# Mutating a minibinder against a bacterial DUF2237 protein

The target was a bacterial DUF2237 domain-containing protein, and the sequence used may represent one domain of it.

Target sequence: MDHELNVLGTPLEPCCYAPMTGYFRDGFCRTIQEDTGTHVVCAIVTEDFLEYTKSKGNDLSTPLPYWNFPGLSPGDKWCLCVSRWLEVERVGKAPNILLEATHAKALQYVSLEVLRKYEFVIPK

The site consisted mostly of loops, with a short helical stretch, and mixed aromatic side chains with polar and charged groups. The starting design was a 93-residue minibinder.

Starting sequence: GPPYPISEELVKKIVERFGVQPNIPPDQQNQANFLYKGIRVVIDREGENVHNIRARYDGEKRLVEVTIESSDAEDVVRVVEEAIEEVERLHAQ

The binder's first helix lay against target Tyr66. A loop spanning binder Gln21 to Gln29 ran past target His39, Trp67 and Phe69, while the binder's strands faced target Tyr23, Phe24 and Glu34.

Every structure and effect described here was computed, and nothing rests on a binding measurement. At each step, a script made one mutation in the running best.

## Step 1: N23L

N23L, in the binder's interface loop, left predicted binding about the same. Asn23 had hydrogen-bonded to target Asn68 and the backbone of target Phe24. Leucine gave up those bonds, stayed against target Arg25 and added packing on Phe24, which may have offset the loss. The starting design remained the running best.

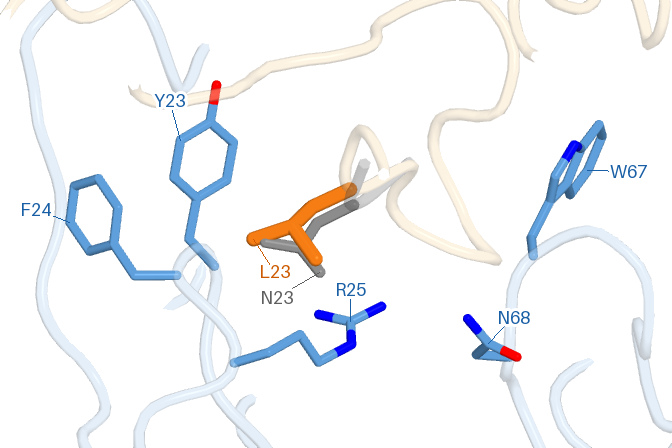
N23L, with the old side chain in gray, the new one in orange, and target residues including Phe24, Arg25 and Asn68 in blue. Dashes in these pictures mark polar contacts in a single prediction; the text follows the consensus of the predictions, so the two can differ.

## Step 2: P25Q

With P25Q, in the same loop, predicted binding was much stronger. Glutamine kept the proline's packing against target Tyr23 and His39 and added a hydrogen bond to target Arg25. Binder Gln28 also settled against His39, and binder Gln31 against Tyr23. The longer, polar side chain probably supplied a bond that proline could not while letting its neighbours fit more closely. P25Q was carried forward.

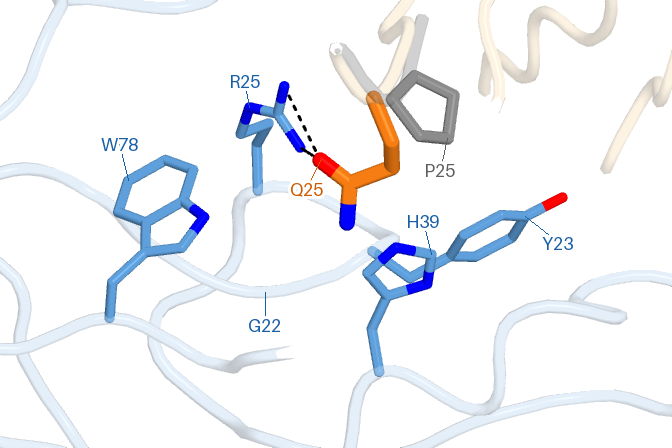
P25Q beside target Tyr23, Arg25 and His39.

## Step 3: Q31I

Q31I, on the first strand, was predicted to diminish binding sharply. Gln31 had rested against target Tyr23 and hydrogen-bonded to both that residue and the backbone of target Glu34. Isoleucine only grazed them, and binder Gln28 lost its hydrogen bond to the target Gly37 backbone and its packing on His39. The position appeared to need the reach and polarity of the amide, so glutamine stayed.

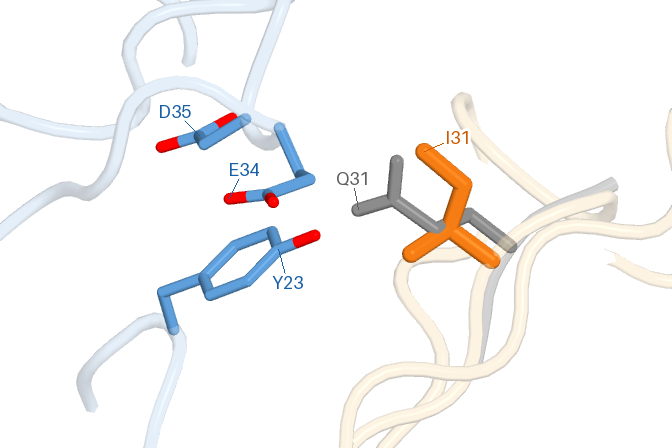
Q31I with target Tyr23, Glu34 and Asp35.

## Step 4: R56I

On the third strand, R56I was expected to hurt binding. Arg56 had formed a salt bridge with target Glu34, whereas the short, uncharged isoleucine made no lasting contact. Binder Gln28 gained a bond to the Glu34 backbone but let go of target Gly37 and His39. Loss of the charge pair was the likely cost, and the mutation was dropped.

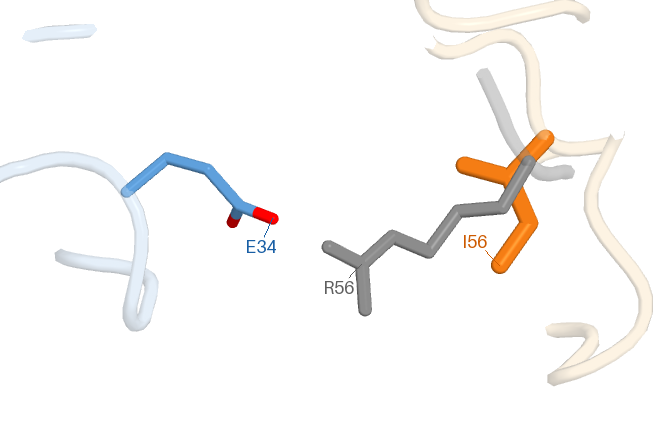
R56I and target Glu34.

## Step 5: R62E

R62E made no appreciable difference to predicted binding. Neither arginine nor glutamate at this binder loop position touched the target consistently, which probably explains why a charge reversal was tolerated. The running best did not change.

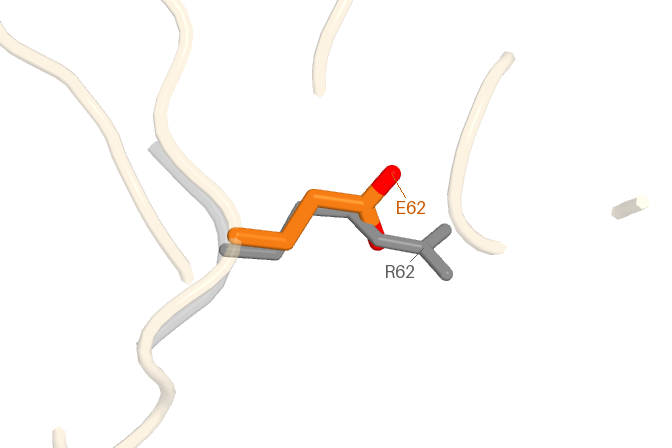
R62E, with no target residue near enough to be drawn.

## Step 6: E8A

Predicted binding was weaker after E8A, in the first helix. Glu8 had packed against target Tyr66, and so did alanine, so no lost partner accounted for the result. A lone methyl group may simply have covered less of the aromatic ring than glutamate's longer side chain. Alanine was not adopted.

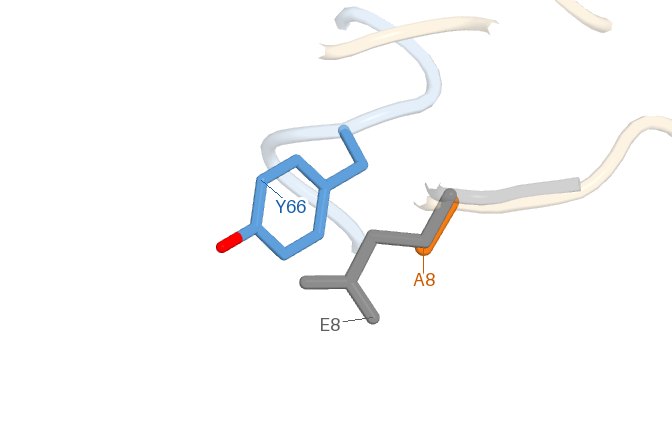
E8A next to target Tyr66.

## Step 7: R56F

R56F, on the third strand, was predicted to diminish binding. Phenylalanine replaced the salt bridge to target Glu34 with glancing contacts to target Ile32 and Glu34, and binder Gln28 lost its bond to the target Gly37 backbone. Together with R56I, this suggested that hydrophobic bulk could not stand in for a positive charge here. Arg56 was retained.

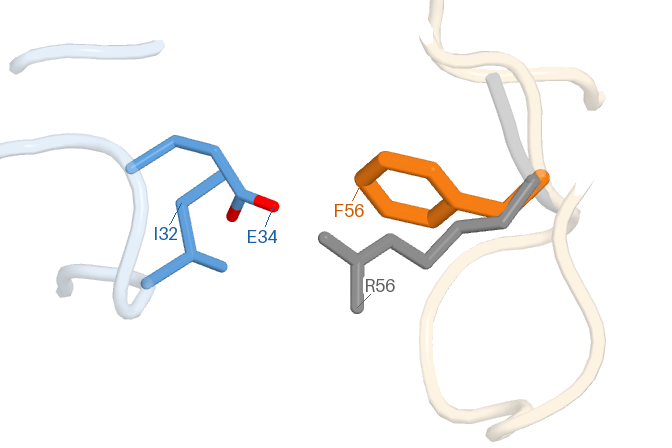
R56F near target Ile32 and Glu34.

## Step 8: V42K

V42K, on the second strand, was expected to hurt binding severely. Val42 had sat against target Glu34, but with lysine the complex could not be modelled with confidence, leaving no new contacts to interpret. Although lysine can pair with glutamate, there may have been too little room for it where the compact, strand-favoring valine had fitted. The mutation was discarded.

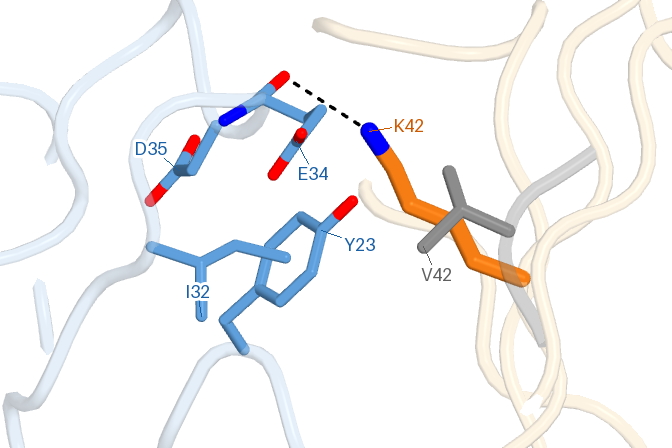
V42K with target Tyr23, Ile32, Glu34 and Asp35.

## Step 9: P2S

Predicted binding was essentially unchanged by P2S, in the loop at the binder's N-terminus. Neither proline nor serine had a stable contact with the target, consistent with a position outside the interface. The running best kept its proline.

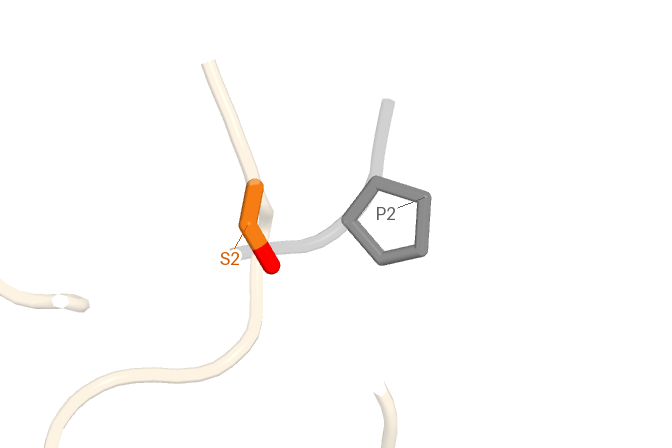
P2S, with the old binder laid onto the new pose and no target residue close enough to draw.

## Step 10: P26N

P26N, in the interface loop, made predicted binding much weaker. Like proline, asparagine lay against target Leu60 and Phe69, and it added a hydrogen bond to the target Asp59 backbone. Binder Gln25 also gained a bond to the target Tyr23 backbone. However, binder Gln28 lost its hold on target Gly37 and His39, and binder Gln31 no longer packed against Tyr23. Proline's rigid, nonpolar ring probably suited the hydrophobic patch and shaped the loop in a way the new bonds could not make up for. Pro26 stayed.

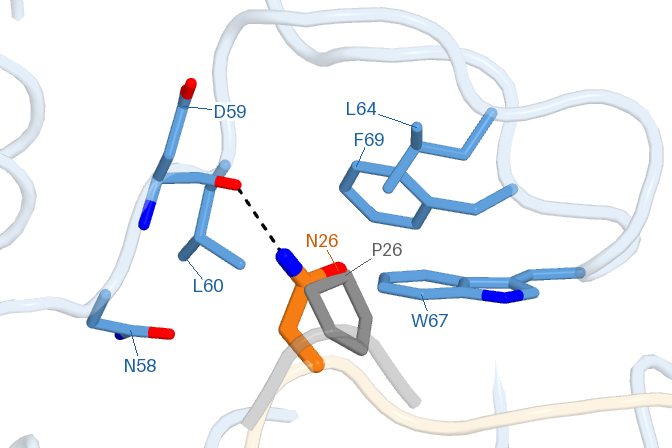
P26N among target Asp59, Leu60, Leu64 and Phe69.

## Step 11: D58W

D58W, in a loop after the third strand, was expected to hurt binding. Binder Asp58 had no persistent partner, while tryptophan reached target Met1, Phe24 and Arg30. Binder Arg40 gained contact with target Ile32, and binder Gln31 lost its packing on target Tyr23. These contacts did not clearly explain the outcome, though the large ring may have shifted the strands. The mutation was not kept.

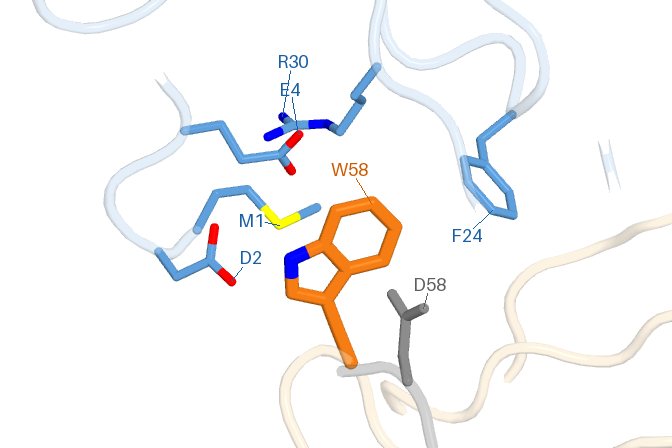
D58W with target Met1, Phe24 and Arg30.

## Step 12: E8I

E8I, in the first helix, was predicted to boost binding. Where glutamate had touched only target Tyr66, isoleucine lay against both Tyr66 and Trp67. Read alongside E8A, this suggested that the aromatic pair rewarded nonpolar surface, provided the side chain was large enough to cover it. E8I joined P25Q in the running best.

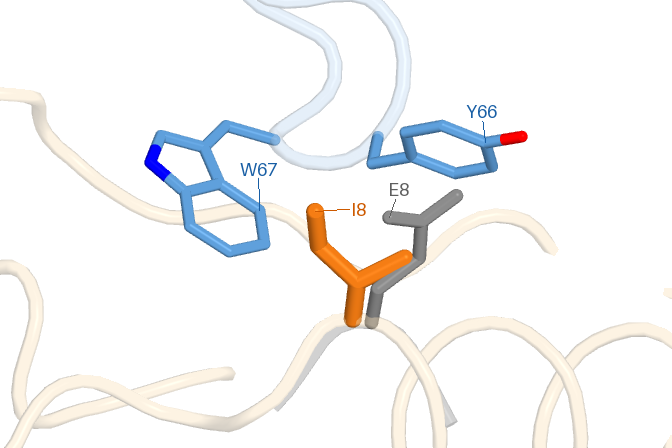
E8I beside target Tyr66 and Trp67.

## Step 13: D27Q

Predicted binding was far weaker with D27Q, in the interface loop. Asp27 had hydrogen-bonded to target His39. Glutamine bonded instead to target Asn58, Arg84 and the Gly57 backbone, while binder Gln28 traded target Gly37 and His39 for the Glu34 backbone. The new bonds were apparently worth less than the original arrangement around His39, and removing a negative charge near Arg84 may also have mattered. Asp27 was retained.

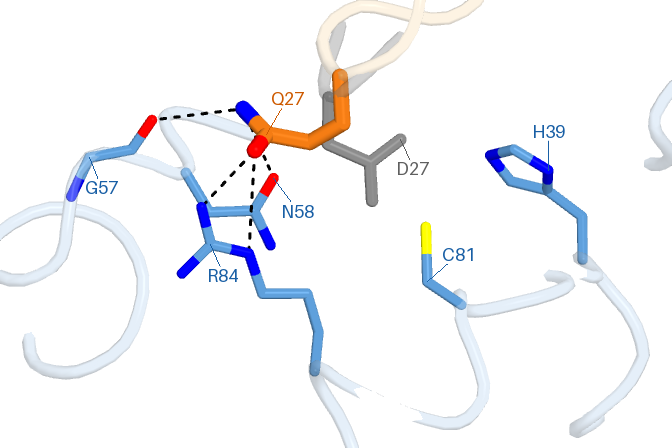
D27Q with target His39, Gly57, Asn58 and Arg84.

## Step 14: I24V

I24V, in the interface loop, was expected neither to help nor to hurt. Valine preserved isoleucine's main-chain hydrogen bonds to target Arg25 and Trp67, as well as its packing on Trp67. That tryptophan lost contact with binder Ile8 but gained binder Pro5. A slightly smaller branched hydrophobic residue seemed to do the same job, and the running best stood.

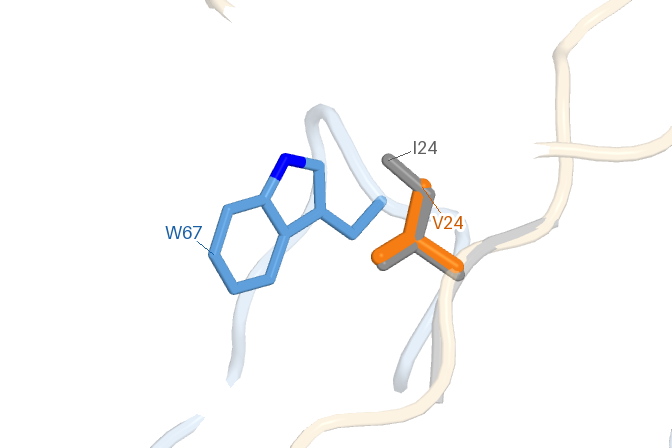
I24V against target Trp67.

## Step 15: I24E

I24E, at the same loop position, was predicted to diminish binding greatly. Glutamate kept the main-chain bonds and the packing, and added a hydrogen bond to target Trp67. Elsewhere, binder Gln29 came away from Trp67, and binder Gln28 from target Gly37 and His39. Since isoleucine and valine both served, the likely problem was the cost of partly burying a charge against an aromatic ring. Ile24 remained.

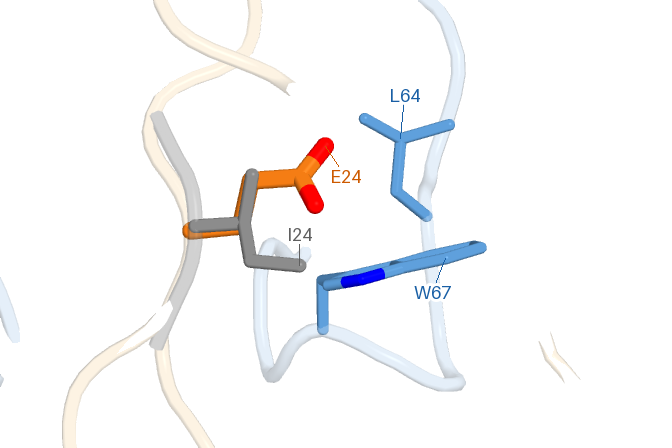
I24E near target Leu64 and Trp67.

## Step 16: D27E

D27E, in the interface loop, gave weaker predicted binding. Glutamate preserved aspartate's charge and its hydrogen bond to target His39, and also leaned on target Asn58. Even so, binder Gln28 lost its contacts with target Gly37 and His39. The extra methylene probably displaced the loop, while the retained charge and bond may explain why the penalty was smaller than for glutamine. The mutation was set aside.

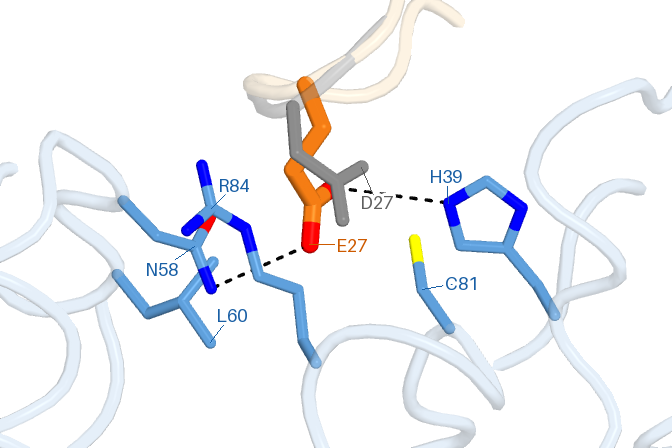
D27E with target His39, Asn58 and Arg84.

## Step 17: R54K

On the third strand, R54K left predicted binding much as it was. Lysine lay against target Glu34 just as arginine had, suggesting that either long, positively charged side chain suited this acidic neighbour. The running best kept Arg54.

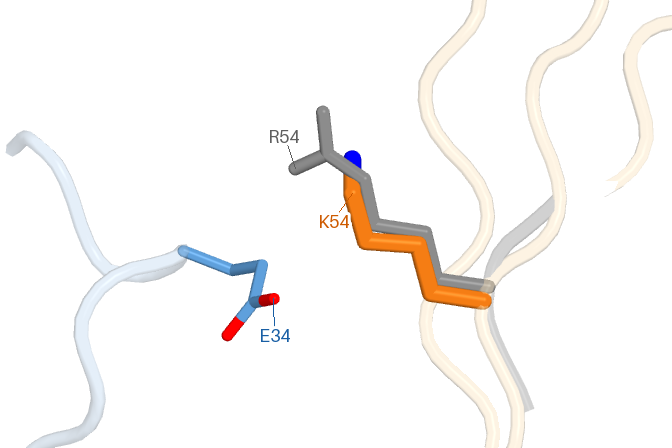
R54K alongside target Glu34.

## Step 18: N23V

N23V, in the interface loop, was expected to hurt binding badly. Valine still touched target Arg25 but lost asparagine's bonds to target Phe24 and Asn68, without the Phe24 packing that leucine had gained. Binder Gln25 and Gln28 found new bonds to the target backbone, yet Gln28 left target Gly37 and His39, and binder Ile8 left target Trp67. Because leucine had been tolerated, lost polarity alone was an unlikely cause. Valine branches right beside the backbone and may have distorted the loop. It was not carried forward.

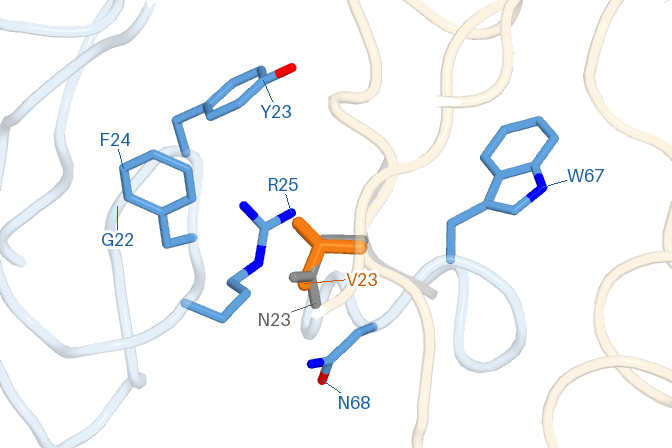
N23V among target Phe24, Arg25, Trp67 and Asn68.

## Step 19: P26L

With P26L, in the interface loop, predicted binding was weaker. Leucine kept proline's contacts with target Leu60 and Phe69 and exchanged target Leu64 for Trp78. Binder Gln28 again lost target Gly37 and His39, and binder Ile8 lost target Trp67. Leucine probably suited this nonpolar patch better than asparagine had, but neither could constrain the backbone as proline did. Pro26 was kept.

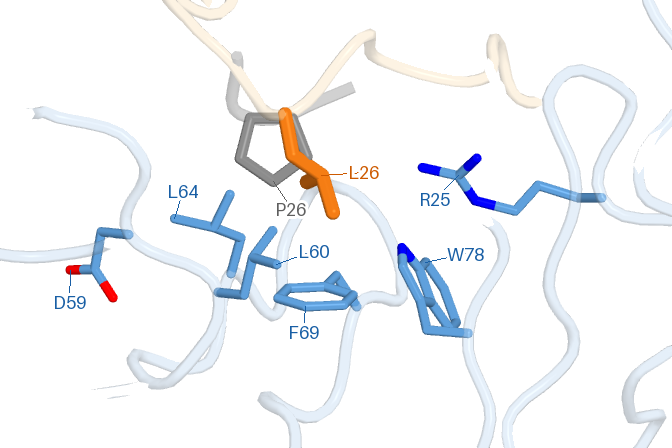
P26L with target Leu60, Leu64, Phe69 and Trp78.

## The final design: E8I and P25Q

The best design overall carried E8I and P25Q. Its interface was modelled with confidence, and its predicted binding was much stronger than that of the starting design.

Final sequence: GPPYPISIELVKKIVERFGVQPNIQPDQQNQANFLYKGIRVVIDREGENVHNIRARYDGEKRLVEVTIESSDAEDVVRVVEEAIEEVERLHAQ

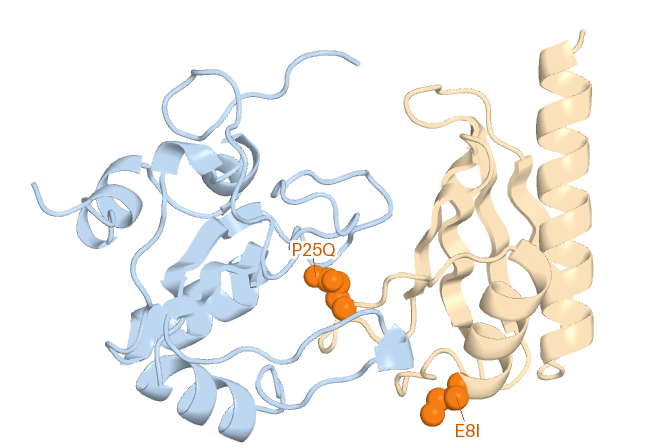
The whole final complex, with the target in pale blue, the binder in pale orange, and the E8I and P25Q side chains as orange spheres.

## What this target wants from a binder

The predictions favored a precisely shaped loop at the centre of the interface. In the binder, that meant isoleucine or valine at position 24 against target Trp67, glutamine at 25 reaching target Arg25 and His39, proline at 26 on target Leu60 and Phe69, and a short aspartate at 27 bonded to His39. Binder position 23 accepted asparagine or leucine, but not valine. Binder Gln28 was never mutated, but predicted binding was weaker whenever its bond to the target Gly37 backbone disappeared, so that bond may mark a well-seated loop.

On the binder's helix, the predictions favored a sizeable hydrophobic residue at position 8, with isoleucine covering target Tyr66 and Trp67. On its strands, they favored glutamine at 31 to bond with target Tyr23, and three residues around target Glu34: compact valine at 42, arginine or lysine at 54, and a salt-bridging arginine at 56.

The binder changes to avoid, according to the predictions, were alanine at position 8, a negative charge at 24, loss of proline at 26, longer side chains at 27, hydrophobic replacements at 31 or 56, lysine at 42 and tryptophan at 58. Several of these made new contacts and were still expected to hurt, whereas both mutations expected to help added contacts while preserving those already in place.